# Reading an antibody interface on a DinB family protein

The target is a DinB family protein from Flavobacteriaceae, and the sequence may be one domain of it: MNDPKNIAEEFSKNLERFRDLLENCTAEERNWKPSPSSWCLLELLGHLYDEECFDFRARIQHLFEHPNTAPPPIDPQGWVETHAYLKQDYGIAWKRFAKAREESLLWLQKNEEGPWQNEFNHPHFGRMSAALFLTNWLAHDYFHLRQIYKIKALFLEHHRGHSINYAGGL

The starting antibody Fv, with VH and VL each numbered sequentially from its own first residue: VH: EVQLQESGPSLVKPSQTLSLTCSVTGDSIEFRIWSWIRKFPGNKLEYMGYIFLKGITNYHPSLKSRISITRDTSKNQYYLQLNSVTTEDTATYYCASGGYTVWGAGTTVTVSS VL: DIVLTQSPATLSVTPGDSVSLSCRASQSVGRYLHWYQQKSHESPRLLIKYAKILGSGIPSRFSGSGSGTDFTLSINSVETEDFGMYFCQQSSSDTPTFGGGTKLEIK

Computed backbone of the complex, before any changes:
């Protein structure tokens, strides 16, 4: 699973899973929030794109070129406002993420034999390698797939007006 | 382990289309980059192009007008077509994995009348 | 296209000599420069990846150095099995390119 080749293959499969869940959502579903403090699917798309481009891929690329040097900081929570996720067109946001993932797959395949052991010392997390970022990048996909399924289940309850507790817990 | 094997004609006449097949075993071609590279007499290597997911291709600019790379995932094969060949296309043709870590044995193609 | 210029074109040496082969890129490729060996009737074999990292199973007498535009492949104490062609290759751009090669031959 930590082999860059196997992880890149899972990223490709996850893009199709994201496509099935996100590409053709209704306008009501796209902007619906389970609670005021939760993200809607539109905000989640903005987050997926930003994490793809400016967190995981960028940090791996940084370590390939600049071992033992900290990558530039990231601001995932601040990006919600500074990148104005809620003002984005949903179809454009989807296509942008899908294209970014395709570019990531191309780069990973070109660099499967790269220096994945390159690392730096993070002030809070200790030694962090390119391989560790790759593993967490795949985990990030699964955490957000779970979040999307949760949003869809709660939207179903909201839209239909029936409790979903009989089906089990989230 | 991944293995690649080129197949196709060893002799092609000028102005015809060169068609080669790369058969891949040990891995699915669906989610990987697969390349064609050739070596001219005189030992010069030239990247020709690759094919990737959903048929995405990249071609060397000097070949762009006459090259086509396609694939058939059900057969685990990918293909090279080079149109309008001349004697300058005489070379040994290799298929290779995306990182160029695994190469086929090569097939020599002569373009001659 | 990123042009890779290898020099010398031919290098004649006696087994036991130490040699250096040069590769210059027309623009920076960072550390995305790789070295291959090709002996007669064989497919290319990866020697050095990412300028400095030995490929799998490659003897430690091979080493690489450089970044940006100037790269060197060094062979410390050449052995008879080392004679053949050596190519550099860049993977920085979407269109990979190869150098023209250096032939290492017995003097």
């Amino acid at each position: 699973m930590n082999d860059p080749k196997n992880i890149a293959e899972e990223f490709s499969k996850n893009l199709e899973r994201f496509r099935d869940l996100l590409e053709n959502c209704t306008a009501e579903e796209r902007n619906w929030k389970p609670s005021p403090s939760s993200w809607c699917l539109l905000e989640l798309l903005g987050h997926l794109y930003d994490e793809e481009c400016f967190d995981f891929r960028a940090r791996i690329q940084h370590l390939f070129e600049h071992p033992n040097t900290a990558p530039p900081p990231i601001d995932p929570q601040g990006w919600v406002e500074t990148h104005a996720y809620l003002k984005q067109d949903y179809g454009i946001a989807w296509k942008r993420f899908a294209k970014a993932r395709e570019e990531s797959l191309l780069w990973l395949q070109k660099n499967e034999e790269g220096p994945w052991q390159n690392e730096f010392n993070h002030p809070h997390f200790g030694r962090m390698s390119a391989a560790l970022f790759l593993t967490n990048w795949l985990a990030h996909d699964y955490f957000h797939l779970r979040q999307i399924y949760k949003i869809k289940a709660l939207f179903l309850e909201h839209h239909r007006g029936h409790s979903i507790n009989y089906a089990g817990g989230l | 382990e991944v293995q690649l094997q080129e197949s196709g004609p060893s002799l092609v006449k000028p102005s015809q289309t060169l068609s080669l097949t790369c058969s891949v075993t040990g891995d699915s071609i669906e989610f990987r980059i697969w390349s064609w590279i050739r070596k001219f007499p005189g030992n010069k290597l030239e990247y020709m192009g690759y094919i990737f997911l959903k048929g995405i291709t990249n071609y060397h600019p000097s070949l762009k007008s006459r090259i086509s790379i396609t694939r058939d995932t059900s057969k685990n094969q990918y293909y090279l077509q080079l149109n309008s060949v001349t004697t300058e296309d005489t070379a040994t043709y290799y298929c290779a994995s995306g990182g160029y870590t695994v190469w086929g044995a090569g097939t020599t193609v002569t373009v001659s009348s | 296209d990123i042009v890779l210029t290898q020099s010398p074109a031919t290098l004649s040496v006696t087994p036991g000599d130490s040699v250096s082969l040069s590769c210059r890129a027309s623009q920076s490729v960072g550390r995305y420069l790789h070295w291959y060996q090709q002996k007669s009737h064989e497919s290319p074999r990866l020697l050095i990846k990412y300028a400095k990292i030995l490929g799998s199973g490659i003897p430690s007498r091979f080493s690489g150095s450089g970044s940006g535009t100037d790269f060197t492949l060094s062979i410390n104490s050449v052995e008879t099995e080392d004679f053949g062609m050596y190519f550099c290759q860049q993977s920085s751009s979407d269109t990979p390119t190869f150098g023209g090669g250096t032939k290492l031959e017995i003097k």

The structures and the direction of every binding change below are computed predictions; no measurement confirms them.

## CDR-H2 and the light-chain loops

Q: The template is always the best design so far, and here it is the starting antibody. The first variant carries two mutations, VH leucine 53 to glutamate and VL tyrosine 32 to phenylalanine. Leu53, in CDR-H2, only grazes the target's Ser12 and Leu105, while Tyr32, in CDR-L1, packs against the target's Glu65. What does the pair do?

A: It is predicted to bind much more weakly, and the template stays as it is. The model cannot place the variant reliably, so there are no new contacts to read. One likely factor is that phenylalanine lacks tyrosine's hydroxyl, a polar group that suits a neighbor like Glu65, but the new charge at VH 53 may be just as much to blame.

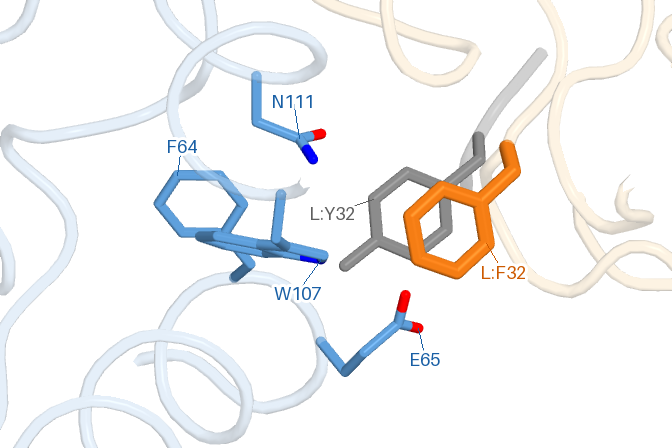
VL tyrosine 32 to phenylalanine laid onto the template's pose, with the old side chain gray, the new one orange, and target Phe64, Glu65, Trp107 and Asn111 blue. These views use one predicted model apiece and draw its polar contacts as dashes; some don't hold up in repeat predictions, and the text doesn't count them.

Q: Next come VH leucine 53 to glycine and VL aspartate 94 to serine. Leu53 has the same light touch on target Ser12 and Leu105. Asp94, in CDR-L3, forms a salt bridge with the target's Lys110. Can the interface spare both side chains?

A: The prediction says no: this variant is expected to bind far more weakly, and the template is unchanged. Again no dependable pose emerges. Serine carries no charge and cannot keep the salt bridge to Lys110, which may contribute, though the loss of leucine's side chain is not separated from it.

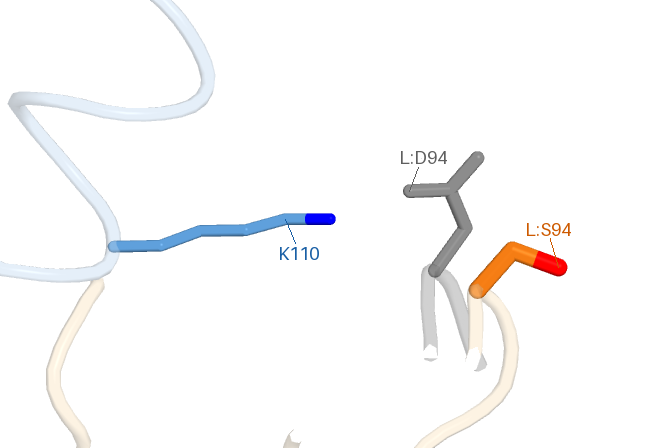
VL aspartate 94 to serine laid onto the template's pose, with target Lys110.

Q: Two light-chain positions change together: VL glycine 30 to serine in CDR-L1 and VL isoleucine 53 to methionine in CDR-L2. Gly30 barely meets target Glu65, and Ile53 packs on target Pro115. Is a longer, more flexible side chain at VL 53 an asset?

A: The variant is predicted to bind more tightly, so Ser30 and Met53 both enter the template. Met53 now packs on target Gly114 as well as Pro115, and Ser30 still makes only slight contact with Glu65. Elsewhere VL Arg31 gains packing on target Pro67, while VH Phe31 loses its packing on Lys13 and VL Asp94 loses its salt bridge with Lys110. Methionine's extra length plausibly explains the wider contact, but the two mutations are not tested apart.

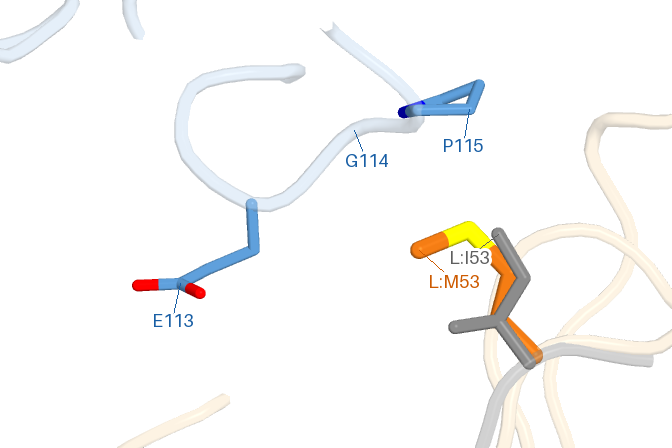
VL isoleucine 53 to methionine, with target Glu113, Gly114 and Pro115.

## The CDR-H2 center and CDR-L1

Q: VH phenylalanine 52 to tyrosine now joins VL tyrosine 32 to phenylalanine. Phe52, in CDR-H2, packs on target Leu105, Leu106 and Gln109. In the current template, Tyr32 hydrogen-bonds to target Glu65 and packs on both Glu65 and Trp107. In effect, one hydroxyl appears and another disappears. Does it matter where they sit?

A: The swap is predicted to be very harmful, and the template stands. No trustworthy pose is available for the variant. A polar hydroxyl probably fits poorly beside the two leucines, while its removal at VL 32 takes away the group that can bond to Glu65. Either change, or both, could be responsible.

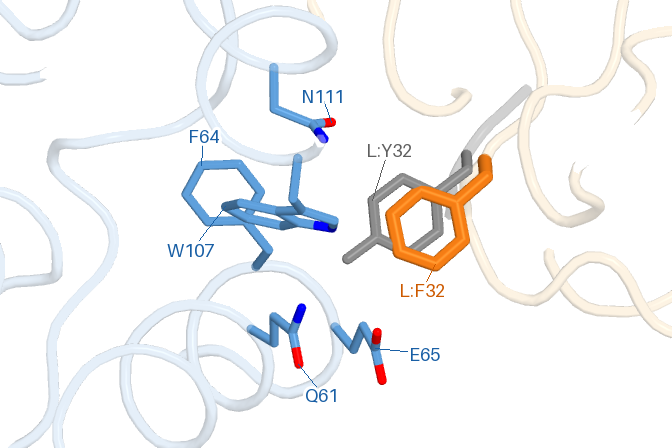
VL tyrosine 32 to phenylalanine laid onto the template's pose, with target Gln61, Phe64, Glu65, Trp107 and Asn111.

Q: What if the ring at VH 52 is removed altogether? This variant has VH phenylalanine 52 to glycine and VH lysine 54 to arginine. Phe52 packs on target Leu105, Leu106 and Gln109, and Lys54 forms a salt bridge with target Glu16.

A: Much weaker binding is predicted, and neither mutation is kept. The new contacts cannot be read with any confidence. Glycine has no side chain to cover the leucines, which is the simpler suspicion, since arginine keeps the positive charge at VH 54. That remains an inference, because the arginine is never tried alone.

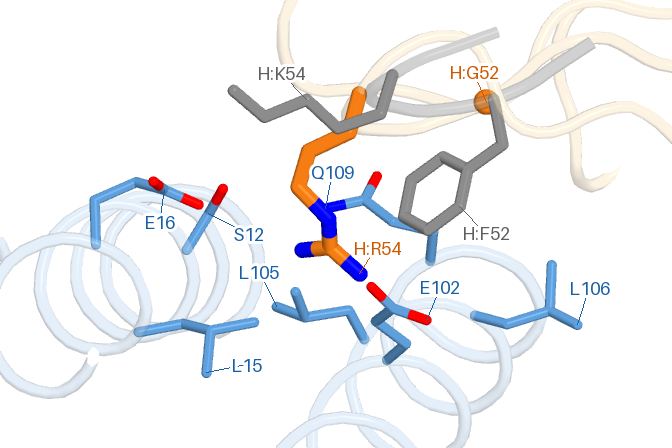
VH phenylalanine 52 to glycine and VH lysine 54 to arginine laid onto the template's pose, with target Ser12, Leu15, Glu16, Glu102, Leu105, Leu106 and Gln109.

Q: In CDR-L1, VL serine 30 becomes threonine and VL tyrosine 32 becomes arginine. Ser30 hardly touches target Glu65; Tyr32 hydrogen-bonds to Glu65 and packs on it and on Trp107. Would a positive charge facing Glu65 serve better than an aromatic ring?

A: The variant is predicted to bind more weakly, so Ser30 and Tyr32 remain. Yet the new polar contacts look attractive: Arg32 makes a salt bridge with Glu65 and a hydrogen bond to Asn111, and Thr30 hydrogen-bonds to Glu65. What disappears is Tyr32's packing on Trp107, along with VL Tyr50's packing on Asn111. The missing aromatic ring is a reasonable explanation.

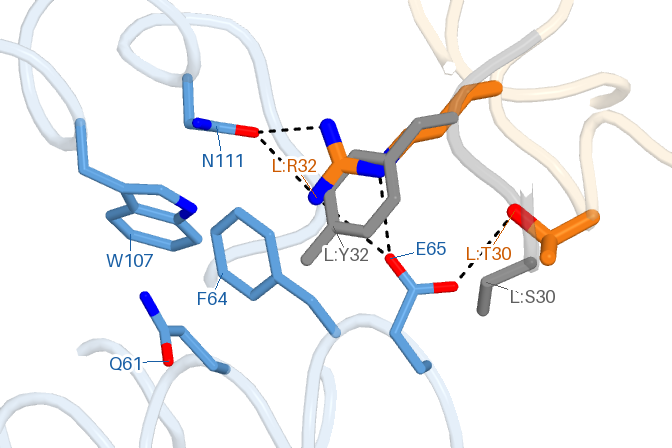
VL serine 30 to threonine and VL tyrosine 32 to arginine, with target Gln61, Phe64, Glu65, Trp107 and Asn111.

## CDR-L2 and CDR-H1

Q: Now CDR-L2 is altered by VL tyrosine 50 to serine and VL methionine 53 to isoleucine. Tyr50 packs on target Phe64, Asn111, Glu113, Gly114 and Pro115 and hydrogen-bonds to Asn111. Met53 packs on Gly114 and Pro115. How much rests on these two?

A: A great deal, it seems: the variant is predicted to bind far more weakly, and the template does not change. The model offers no pose firm enough to interpret. Serine is too small to replace the broad contact of a tyrosine ring, which likely matters, although the return to isoleucine may add to the harm.

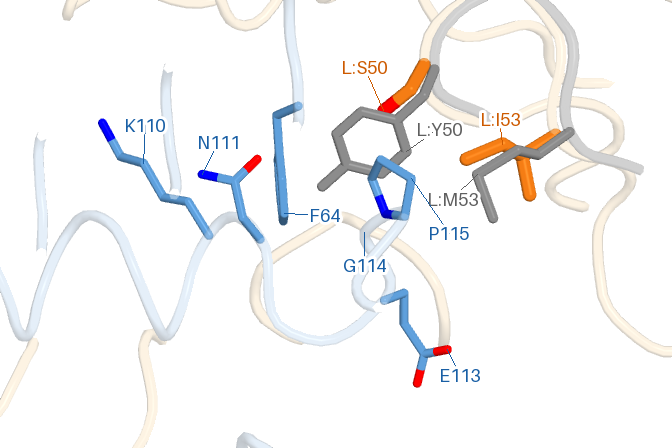
VL tyrosine 50 to serine and VL methionine 53 to isoleucine laid onto the template's pose, with target Phe64, Lys110, Asn111, Glu113, Gly114 and Pro115.

Q: VH arginine 32 to serine, in CDR-H1, is paired with VL aspartate 94 to glycine, in CDR-L3. Arg32 packs on target Lys5 and Gln109, even though its charge matches that of nearby Lys5. Asp94 now only brushes target Lys110. Does removing two charged side chains bring relief?

A: Apparently not. Binding is predicted to be much weaker, and both charged residues stay in the template. With no reliable pose, the cause is open; losing arginine's long side chain probably costs packing that serine cannot supply.

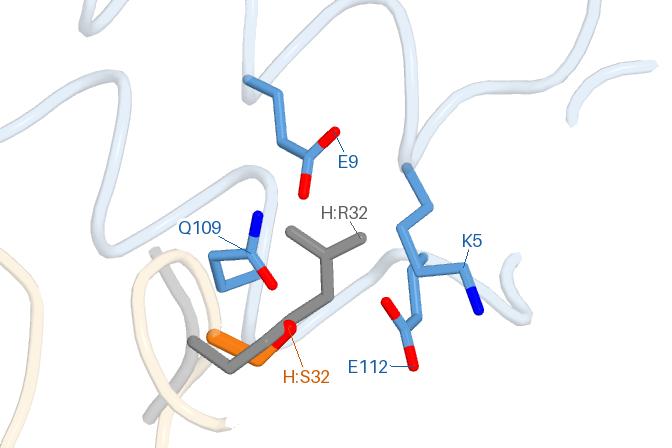
VH arginine 32 to serine laid onto the template's pose, with target Lys5, Glu9, Gln109 and Glu112.

Q: Could the charge at VH 32 be kept while its neighbor grows? The mutations are VH arginine 32 to lysine and VH isoleucine 33 to tyrosine. Arg32 has the contacts just described, and Ile33 packs on target Leu106, Gln109 and Lys110.

A: This pair too is predicted to be very harmful, and the template is retained. The modelled placement is too uncertain to show what the new residues touch. Tyrosine is larger and more polar than isoleucine, so it may not fit where Ile33 packs, but the lysine cannot be cleared of blame.

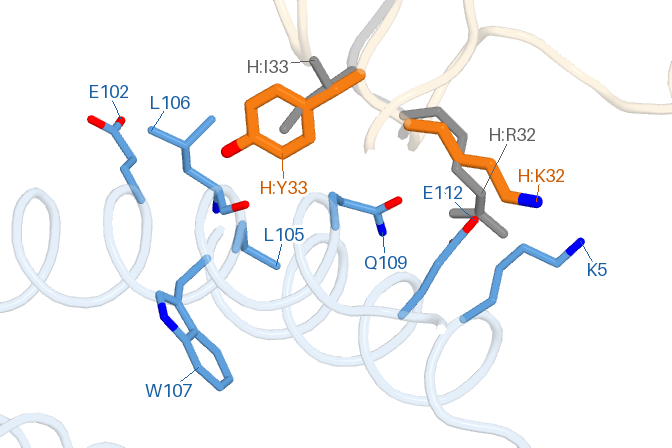
VH arginine 32 to lysine and VH isoleucine 33 to tyrosine laid onto the template's pose, with target Lys5, Glu102, Leu105, Leu106, Trp107, Gln109 and Glu112.

Q: Back in CDR-L2, VL tyrosine 50 becomes methionine and VL methionine 53 becomes valine. Tyr50 still has its broad packing and its hydrogen bond to target Asn111, and Met53 still packs on Gly114 and Pro115. Can greasy, non-aromatic side chains hold this area?

A: The variant is predicted to bind far more weakly, leaving the template untouched. Here the pose itself shifts. Met50 packs on target Trp107 instead, and Val53 has no lasting contact. On the heavy chain, Phe31 loses its backbone hydrogen bond to Gln109, Ile33 loses its packing on Gln109, and Arg32 moves away from Lys5. Methionine cannot replace tyrosine's polar hydroxyl, and valine is shorter than methionine; both may loosen the fit.

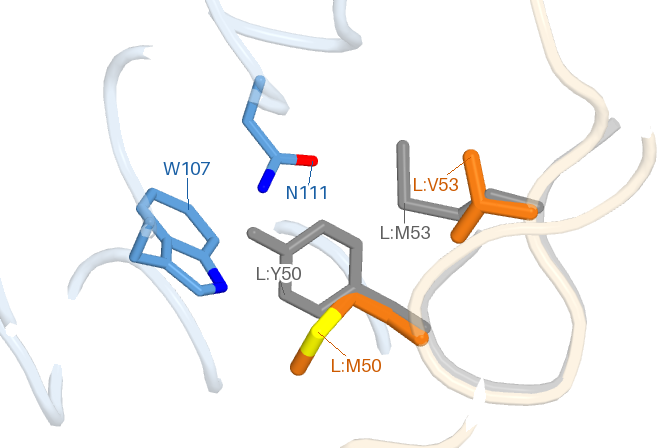
VL tyrosine 50 to methionine and VL methionine 53 to valine, with the old binder laid onto the new pose and target Trp107 and Asn111 drawn.

## CDR-H3, CDR-L1 and the paired tyrosines

Q: VH phenylalanine 52 to leucine is combined with VH glycine 99 to arginine, in CDR-H3. Phe52 packs on target Leu105, Leu106 and Gln109, and Gly99 barely reaches target Lys110. Is any hydrophobic residue good enough at VH 52?

A: The prediction is again for much weaker binding, and the template holds. No confident contacts can be assigned. Leucine is hydrophobic but smaller than phenylalanine and not aromatic; meanwhile, arginine brings a positive charge near Lys110. Either could explain the harm.

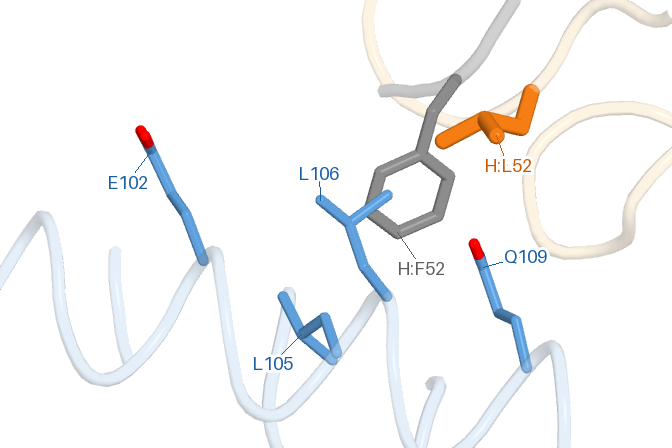
VH phenylalanine 52 to leucine, with target Glu102, Leu105, Leu106 and Gln109.

Q: VL arginine 31 to valine, in CDR-L1, comes with VL serine 92 to lysine, in CDR-L3. Arg31 packs on target Pro67, and Ser92 has no steady contact with the target. What follows when a charge leaves one loop and another appears nearby?

A: The pair is predicted to be helpful, so Val31 and Lys92 join Ser30 and Met53 in the template. Val31 packs on target Glu65, Lys92 comes just within reach of the same residue, and Ser30 now packs there too. VH Asp27 also no longer sits close to the like-charged Glu9. Lysine's positive charge suits the neighborhood of Glu65, but the gain cannot be divided between the two mutations.

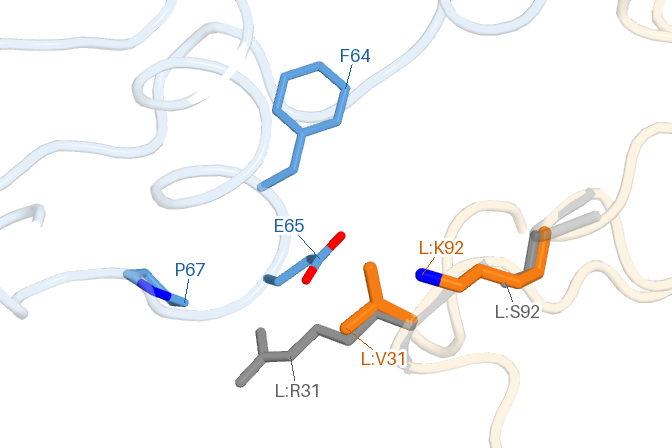
VL arginine 31 to valine and VL serine 92 to lysine, with target Phe64, Glu65 and Pro67.

Q: Each chain has a tyrosine at position 50. One variant changes both, VH tyrosine 50 to leucine and VL tyrosine 50 to tryptophan. VH Tyr50 packs on target Leu106; VL Tyr50 packs on Phe64, Asn111, Glu113, Gly114 and Pro115 and hydrogen-bonds to Asn111. Do larger and smaller replacements balance out?

A: Binding is predicted to be weaker, and both tyrosines stay. VL Trp50 keeps the hydrogen bond and most of the packing but loses Phe64. VH Leu50 only skims Leu106 and Lys110, VH Phe52 loses its packing on Gln109, and VH Arg32 gains packing on Lys5. The smaller leucine probably covers less of the target, though the tryptophan may share the cost.

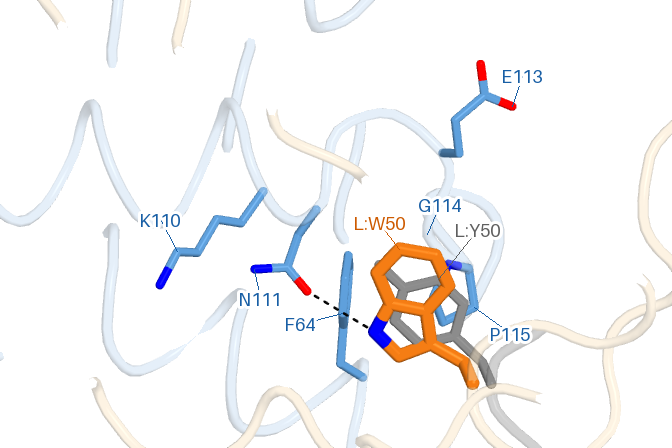
VL tyrosine 50 to tryptophan, with target Phe64, Lys110, Asn111, Glu113, Gly114 and Pro115.

## CDR-H1, CDR-L3 and the edge near Glu113

Q: VH isoleucine 33 to leucine and VH isoleucine 56 to leucine exchange close relatives. Ile33 packs on target Leu106, Gln109 and Lys110, while Ile56 has no steady contact. Does the branching of the side chain matter?

A: The change is predicted to be harmless, with binding about the same, and the template is kept. Leu33 packs on the same three residues and gains a backbone hydrogen bond to Gln109, while VH Phe31 loses its own. Leu56 still touches nothing steadily. Similar size and greasiness fit the neutral result.

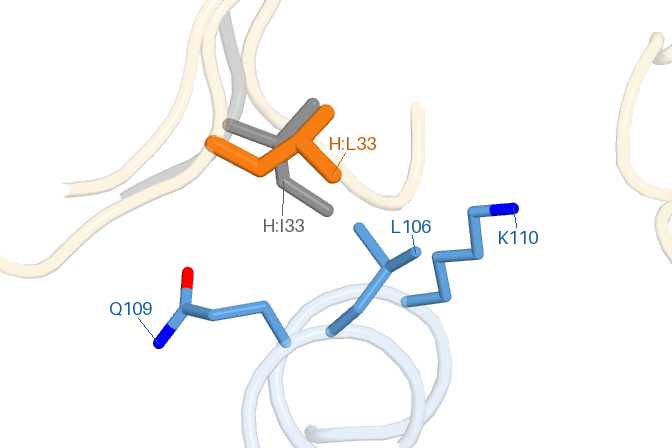
VH isoleucine 33 to leucine, with target Leu106, Gln109 and Lys110.

Q: In CDR-L3, VL aspartate 94 to glutamate accompanies VL proline 96 to aspartate. Asp94 barely touches target Lys110, and Pro96 has no steady contact. Does more negative charge near a lysine pay off?

A: No real change in binding is predicted, so the template keeps Asp94 and Pro96. Asp96 does form a salt bridge with Lys110, VL Ser93 adds a backbone hydrogen bond to it, and Glu94 grazes Leu106 and Lys110. The contacts alone do not explain why these additions bring no predicted gain.

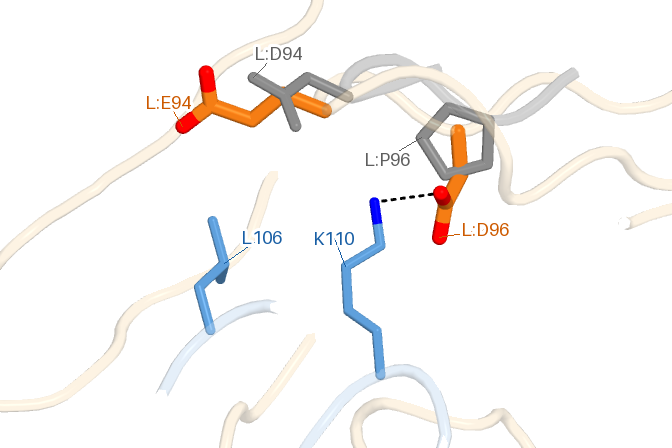
VL aspartate 94 to glutamate and VL proline 96 to aspartate, with target Leu106 and Lys110.

Q: VH threonine 101 to aspartate, in CDR-H3, is tried with VL valine 31 to isoleucine. Thr101 lightly touches target Glu113, and Val31 packs on target Glu65. How does this edge take a negative charge and a slightly bigger side chain?

A: It is predicted to bind more weakly, and the template remains as it was. Asp101 sits close to the like-charged Glu113, and Ile31 packs on Phe64 instead of Glu65. VL Tyr32 loses its packing on Trp107, VL Lys49 its hydrogen bond to the backbone of Glu113, and VL Tyr50 its packing on Phe64. Charge repulsion at Glu113 is a likely contributor, but the isoleucine is not ruled out.

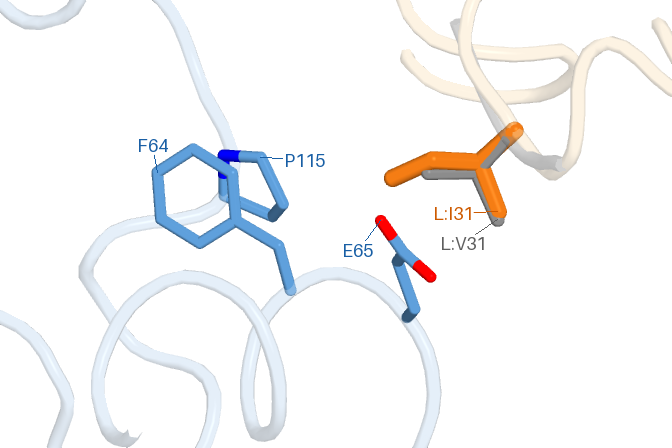
VL valine 31 to isoleucine, with target Phe64, Glu65 and Pro115.

The overall best design is therefore the template with four VL mutations: glycine 30 to serine, arginine 31 to valine, isoleucine 53 to methionine and serine 92 to lysine. It is predicted to bind far more tightly than the starting antibody, with moderate confidence in its modelled interface: VH: EVQLQESGPSLVKPSQTLSLTCSVTGDSIEFRIWSWIRKFPGNKLEYMGYIFLKGITNYHPSLKSRISITRDTSKNQYYLQLNSVTTEDTATYYCASGGYTVWGAGTTVTVSS VL: DIVLTQSPATLSVTPGDSVSLSCRASQSVSVYLHWYQQKSHESPRLLIKYAKMLGSGIPSRFSGSGSGTDFTLSINSVETEDFGMYFCQQSKSDTPTFGGGTKLEIK

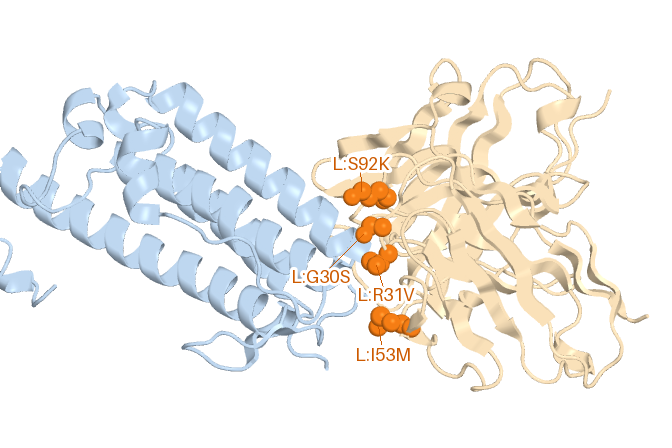
The whole final complex, with the target pale blue, the binder pale orange, and the side chains that differ from the start shown as orange spheres.

## What this target wants from a binder

Every variant carries two mutations, so these lessons describe what the predictions favor, not proven single effects.

On the heavy chain, they favor phenylalanine at VH 52, packed on target Leu105, Leu106 and Gln109; tyrosine, glycine and leucine all appear in variants predicted to be much weaker. VH 33 favors a medium-sized hydrophobic residue, with isoleucine and leucine about equal and tyrosine doubtful. Keeping Tyr50 and Arg32 is the safer choice, and in the final model Arg32 forms a salt bridge with target Glu112. Lys54 pairs with target Glu16, though its own importance is not isolated.

On the light chain, Tyr32 seems to need both its ring, for Trp107, and its hydroxyl, for Glu65: neither phenylalanine nor arginine does as well in the variants tried. Tyr50 favors a broad aromatic side chain that can also hydrogen-bond to Asn111, and tyrosine itself remains the best choice tested. Met53 suits Gly114 and Pro115 better than shorter isoleucine or valine appears to, with partner mutations clouding each comparison. Near Glu65, the combination of Val31 and Lys92 is favored, while Lys49 offers a positive charge to Glu113.

What to avoid follows from the same chemistry: polar or undersized replacements at VH 52, loss of the VL tyrosines, and probably negative charge beside Glu113. Extra salt bridges deserve caution too. The ones gained at Glu65 and Lys110 bring no predicted improvement, so a new charged contact is no substitute for well-packed aromatic and hydrophobic side chains.